User: The target is a ribosomal protein L7/L12 C-terminal domain-containing protein from Actinomycetota, possibly just one domain of it.

Target sequence: MTSTNDIYERLGALEQLVKHLYERTGVPMPDLAAIARNEVSARVRELVASGNKIGAIKAYRDETNVDLATATRVIESLYA

Starting antibody Fv: VH: EVQLQQSGPELVKPGASVKISCKASGYTLDGPFSNWMKQSPEKSLEWIGEINTRTGKTTDNQKFKAKATLTVDKSSSTAYMQLKSLTSEDSAVYYCARGMGLYWGQGTSVTVSS VL: DIVLTQSPASLAVSLGQRATISCRASESVLKDRYDSLQWYQQKPGQPPKVLIYANDLLGSGVPARFSGSGSGTDFSLNIHPVEEDDIAMYFCQQFAQYPWTFGGGTKLEIK

Structure prediction before any mutation:
Amino acid sequence: MTSTNDIYERLGALEQLVKHLYERTGVPMPDLAAIARNEVSARVRELVASGNKIGAIKAYRDETNVDLATATRVIESLYA
Amino acid sequence: EVQLQQSGPELVKPGASVKISCKASGYTLDGPFSNWMKQSPEKSLEWIGEINTRTGKTTDNQKFKAKATLTVDKSSSTAYMQLKSLTSEDSAVYYCARGMGLYWGQGTSVTVSS
Amino acid sequence: DIVLTQSPASLAVSLGQRATISCRASESVLKDRYDSLQWYQQKPGQPPKVLIYANDLLGSGVPARFSGSGSGTDFSLNIHPVEEDDIAMYFCQQFAQYPWTFGGGTKLEIK
């Protein structure tokens, strides 16, 4: 049984566990808001438009601190 | 984690055709691009082409345009490459890959013998 | 087509020392200040595994003893210190211009 309140409570717990793991490693935590909204900067959009997938992935990675797999997923999703 | 499973080895005669499958499984696949490569024993990797598994649109290496046809079954998330009019020069290991090289299938050996 | 020329074709290095593998492109792979060049490791019987994206970003689980240097047309993969697990083929690849192309490969051995 999964209510909307149960979902938010579980998400909150997971976010805290993830934050704890990143703190233990010393690795900067990714920008979760950018990931959730699948949003990219104007810089990244320009790189996508010019066909520079590798540049877009690196720029997105630099801006958001997401891992490479996540950056690749986001950038490739912008191509239709 | 994304996993790519290719169909098994093929031993065929000259002039035949083969169809290699590449099925994605594991986590939900995000990016739509599936790429295909050829690796012969004495040569480096060659890119054959890519297919957008969402739309079916391809970008092909002109060197392989007459040899290879890329298709997709959108319902099963399975990409296919058909090689036709096979000769001994087509004997190689063929790979599918996704995520700009992050995920590779295990390879499919194709042996063309007379 | 952009031709990638790797050198040497074969390299033997003592454990703990530095291995350097060269990749030269016939045309610049620098686009919008980013080098569209990747490095792969391939062990016998396995598919290639990405080591480095954009000659800069380490792949998942890749140790920091792997690094890329250079820009534009001249690139190097550096491995320091070399460990026994590094025995493999190494390839460069460009994503700057269709068709995508690979270097001819470099075999790394331990002497």

Where is the site?

Expert: It is a mostly helical surface between target R43 and A80, with N52 and A80 in loops. Every structure and outcome here is computed, and none rests on measured binding. Numbering is sequential along each chain, and binder residues carry VH or VL. The reference is the best design so far.

User: The start has no reliable pose, so VL Y34 in CDR-L1 has no assignable contacts. Is VL Y34D a tighter or looser binder?

Expert: Tighter, by prediction, and it becomes the reference. The aspartate forms a salt bridge with target K58, hydrogen-bonds to N52 and rests against G55. The charge pair probably anchors the loop.

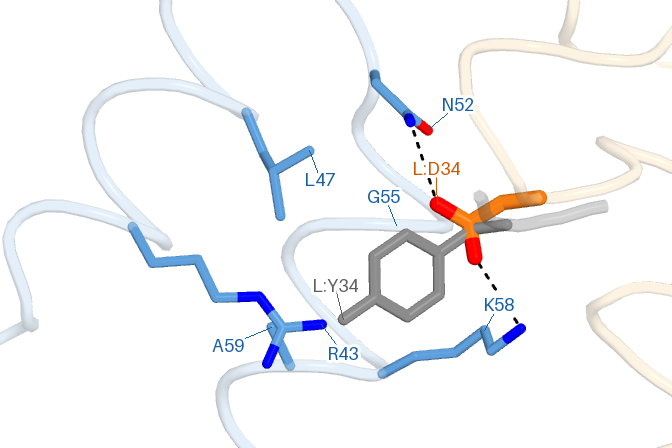
VL Y34D near target N52, G55 and K58, with the old side chain gray, the new one orange and target residues blue. Dashes in these pictures mark polar contacts in a single prediction; the text follows the consensus of the predictions, so the two can differ.

User: Does VL D34Q, replacing that partner of target K58, make the binder less effective?

Expert: Yes, predicted binding weakens, and no dependable pose remains. Glutamine can hydrogen-bond but is longer and neutral, which suggests the short, charged side chain matters.

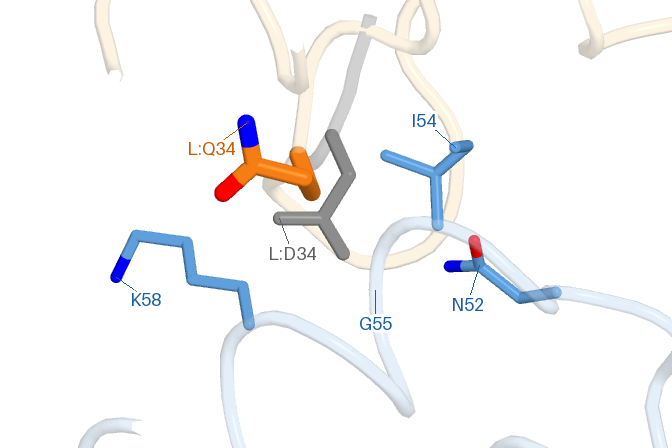
VL D34Q near target N52, G55 and K58.

User: VH D30 grazes target R73, VL K31 hydrogen-bonds to G51 and N52, and VL G59 brushes L68. Is VH D30S + VL K31R + VL G59L beneficial, detrimental or neutral?

Expert: Beneficial in the model, so all three carry forward. VL L59 packs against target L68, VL R31 keeps only the N52 contacts, and VH S30 still grazes R73. VH M100 and VL S36 gain target I57 and I54, respectively, while VL D32 and D34 lose hydrogen bonds to N52. Added hydrophobic packing may help, but no single mutation can be credited.

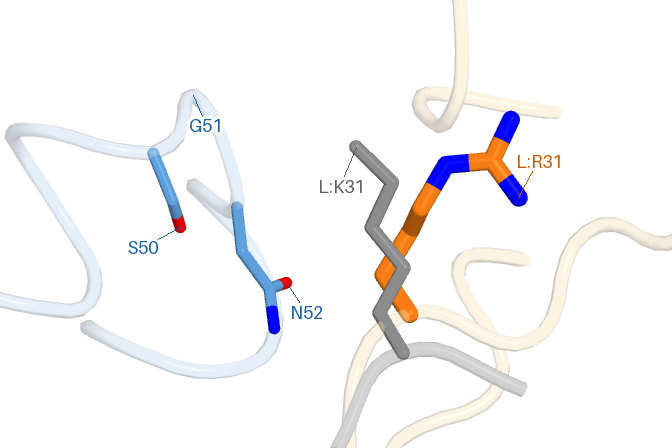
VL K31R near target S50, G51 and N52.

User: VH F33 in CDR-H1 lies against target E76 and Y79. Is VH F33N predicted to bind more strongly?

Expert: No, it appears to bind more weakly. Asparagine keeps E76 but loses Y79, and VH M100 slips off target I54. The aromatic ring probably provides packing that a small amide cannot.

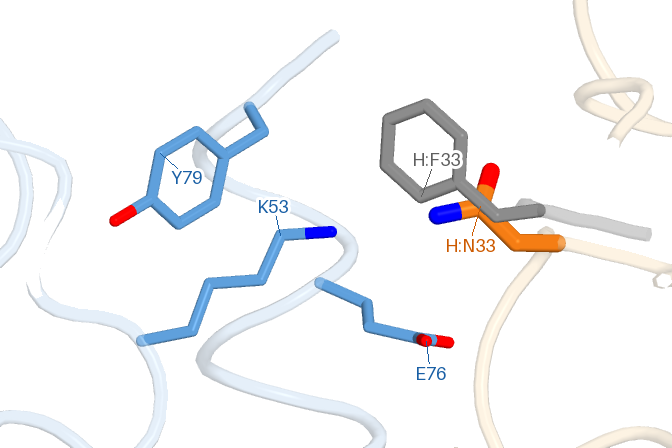
VH F33N near target E76 and Y79.

User: VH S30 only skims target R73. After VH S30Y, does binding go down?

Expert: No, it is expected to stay level, and the serine stays. Tyrosine also just skims R73, so its bulk apparently finds little use.

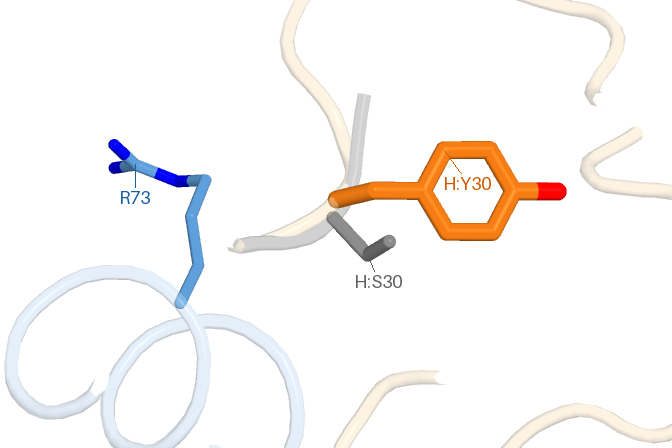
VH S30Y near target R73.

User: VH L102 in CDR-H3 sits against target L68 and A69. VH L102P: keep or toss?

Expert: Toss; predicted binding worsens sharply, with no credible pose. Proline likely gives up leucine's hydrophobic reach and may distort the loop.

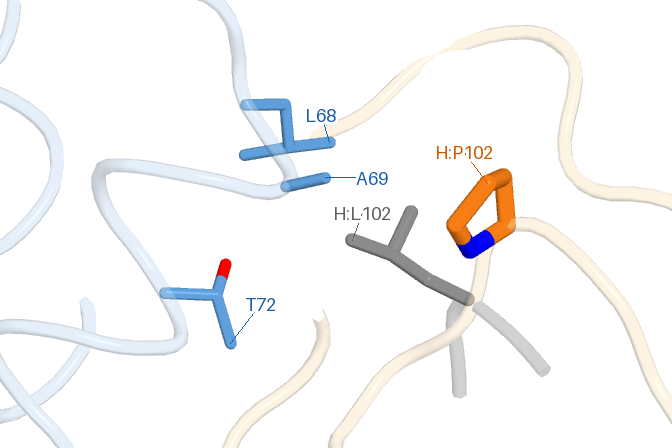
VH L102P near target L68, A69 and T72.

User: VL L59 in CDR-L2 also contacts target L68. Is VL L59Q tighter or looser?

Expert: Neither; predicted affinity about matches the reference, which stands. Glutamine packs against L68 too, so this contact seems not to require a hydrophobic side chain.

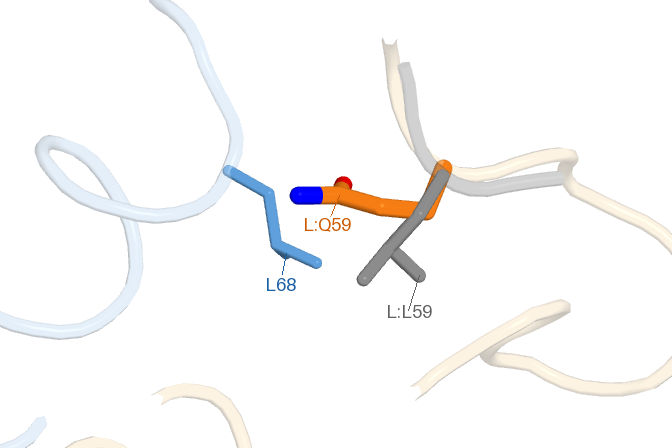
VL L59Q near target L68.

User: Does VH L102Y, at the leucine touching target L68 and A69, make the binder less effective?

Expert: Yes, it is modelled as less effective. Tyrosine holds A69 but loses L68. Together with the proline result, this suggests the patch prefers leucine's size and branched shape.

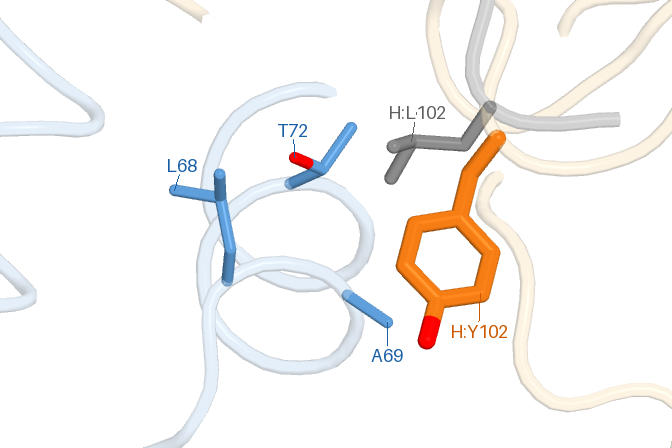
VH L102Y near target L68, A69 and T72.

User: VH P32 contacts target E76 and S77, VL R31 holds N52, and VL D34 pairs with K58. Which label fits VH P32V + VL R31N + VL D34Y?

Expert: Strongly detrimental, by prediction, leaving no trustworthy pose. Losing the K58 salt bridge is a plausible cause, given the earlier variants at VL 34, but the other mutations may contribute.

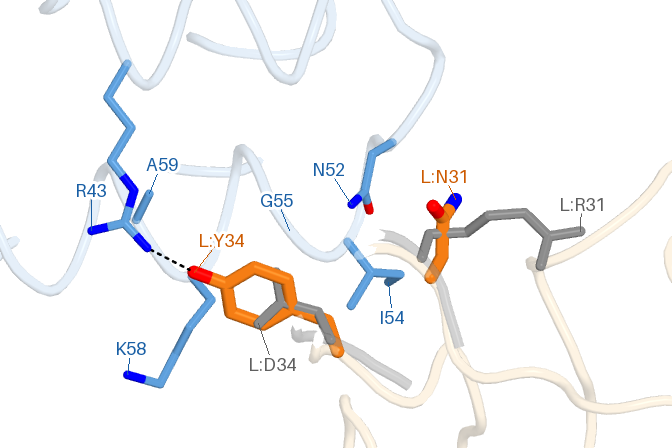
VL D34Y and VL R31N near target N52, G55 and K58.

User: VH G31 in CDR-H1 makes only glancing contact with target R73, E76 and S77. Is VH G31F predicted to bind more strongly?

Expert: Yes, far more strongly, and it is the new reference. The ring packs against target A69, T72 and R73, probably covering helix surface that glycine leaves bare. VH S30 settles against R73 and VH P32 and F33 reach A80, although VH R54 loses a hydrogen bond to S77.

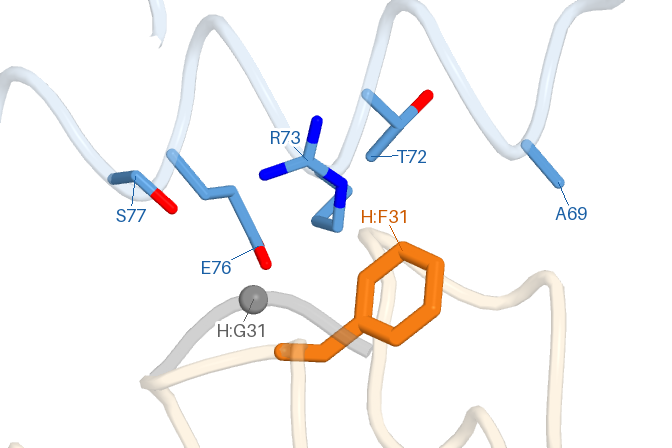
VH G31F near target A69, T72 and R73.

User: VL S36 in CDR-L1 rests on target I54. Does binding drop after VL S36L?

Expert: Yes, the model has it dropping. Leucine touches both I54 and N52, but VH M100 loses target I57, VL R31 loses its packing on N52, and VL Y98 loses a hydrogen bond to K53. The extra bulk may displace its neighbors.

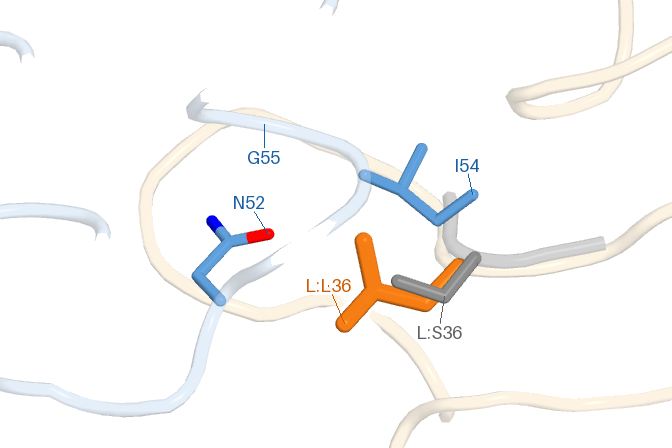
VL S36L near target N52, I54 and G55.

User: VH F33 contacts target E76, Y79 and A80, and VL D32 contacts L47. Framework VL Y53 hydrogen-bonds to R61 and touches L68. Keep or toss VH F33I + VL D32W + VL Y53K?

Expert: Toss; computed binding is far worse, and the pose becomes uncertain. Two interface aromatics vanish, and lysine could repel target K58 and R61, though the individual effects cannot be separated.

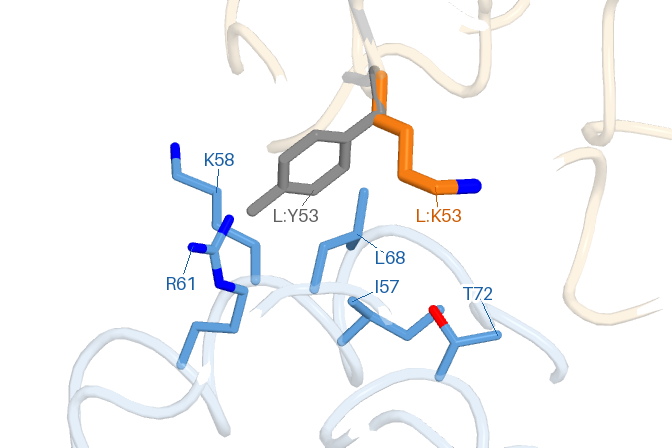
VL Y53K laid onto the earlier design's pose, near target K58, R61 and L68.

User: VL R33 sits close to target R43, another positive charge. Is VL R33E tighter or looser?

Expert: Neither, by prediction, so the arginine stays. Glutamate makes no steady target contact, while VH Y27 and VL D32 gain hydrogen bonds to target T70 and N52, respectively. The like charges apparently cost little, perhaps because they are exposed to solvent.

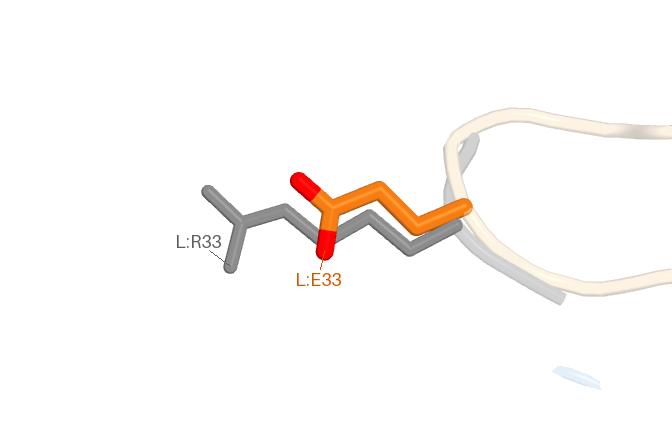
VL R33E, with no target residue close enough to draw.

User: VH F31 covers target A69, T72 and R73, VH F33 covers E76, Y79 and A80, and VL A54 grazes I54. Does VH F31W + VH F33I + VL A54L make the binder less effective?

Expert: Yes, much less effective in the model. Tryptophan keeps its position's contacts and adds a hydrogen bond to the A69 backbone, and leucine packs on target I54 and K58. But isoleucine retains only E76, VH P32 loses A80, and VH M100 loses I57 and E76. Losing Y79 echoes VH F33N, though no mutation is isolated here.

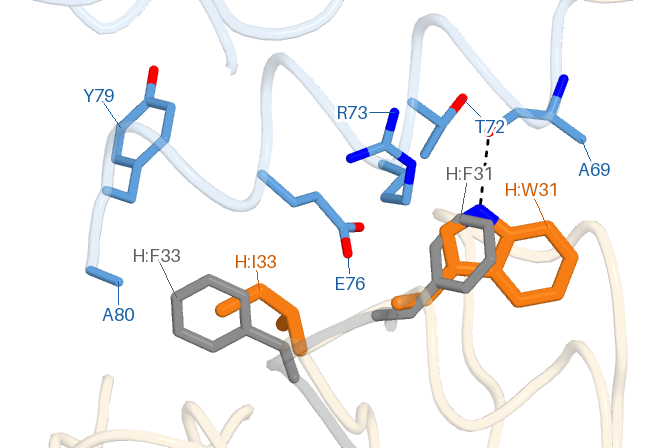
VH F31W and VH F33I near target A69, T72, R73, E76, Y79 and A80.

User: VH L29 has no lasting target contact. Is VH L29P beneficial, detrimental or neutral?

Expert: Predicted neutral, so the reference stands. Proline makes no lasting contact either, which probably explains the tolerance.

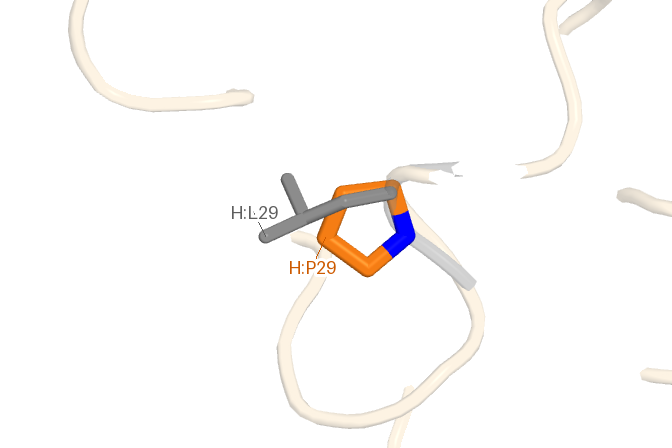
VH L29P, with no target residue within drawing range.

User: VL L57 in CDR-L2 leans on target K58. Is VL L57D predicted to bind more strongly?

Expert: No, it appears comparable and is not adopted. Aspartate only brushes K58 and R61, while VL D56 gains a salt bridge with K58. That may offset the lost packing.

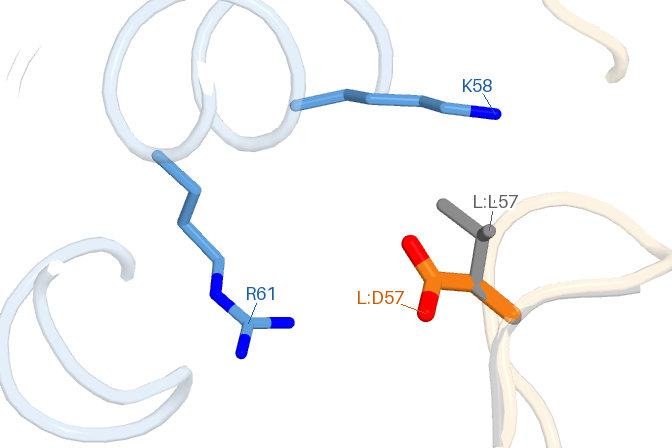
VL L57D near target K58 and R61.

User: VH Y27 contacts target R73, VH G99 skims T72 and E76, and VL Y98 hydrogen-bonds to K53. Does binding fall after VH Y27K + VH G99D + VL Y98P?

Expert: Yes, predicted binding falls steeply, and no reliable pose survives. Lysine near target R73 and aspartate near E76 could both be repelled, and proline cannot make tyrosine's hydrogen bond. Any of these might be responsible.

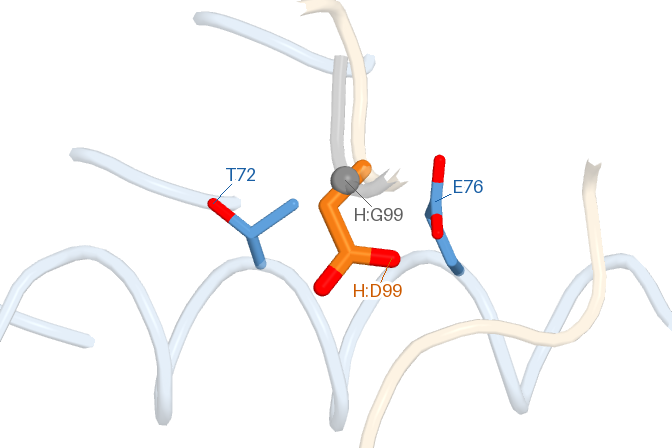
VH G99D laid onto the earlier design's pose, near target T72 and E76.

User: Which design is best overall?

Expert: The one carrying VH D30S + VH G31F + VL K31R + VL Y34D + VL G59L. It is predicted to bind far better than the start, with a confidently modelled interface.

Final sequence: VH: EVQLQQSGPELVKPGASVKISCKASGYTLSFPFSNWMKQSPEKSLEWIGEINTRTGKTTDNQKFKAKATLTVDKSSSTAYMQLKSLTSEDSAVYYCARGMGLYWGQGTSVTVSS VL: DIVLTQSPASLAVSLGQRATISCRASESVLRDRDDSLQWYQQKPGQPPKVLIYANDLLLSGVPARFSGSGSGTDFSLNIHPVEEDDIAMYFCQQFAQYPWTFGGGTKLEIK

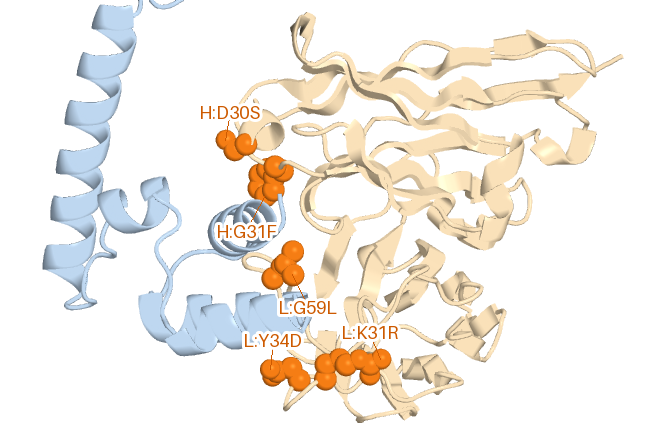
The final complex, with the target pale blue, the binder pale orange and side chains that differ from the start as orange spheres.

User: What does this target want from a binder?

Expert: The predictions favor aspartate at VL 34, opposite target K58, and hydrophobic packing along the L68 to A80 stretch. That means phenylalanine at VH 31 against A69, T72 and R73, phenylalanine at VH 33 against E76, Y79 and A80, and leucine at VH 102 against L68 and A69. Beside target I54, they favor a small serine at VL 36.

VH M100 spans target I54, I57, T72 and E76, and VL Y53 and Y98 hydrogen-bond to R61 and K53, but none of these three is mutated alone. VH 29 and 30 and VL 33, 57 and 59 tolerate the substitutions tried.

The predictions argue against removing the charge at VL 34, losing the ring at VH 33, putting proline or tyrosine at VH 102, and crowding VL 36 with leucine.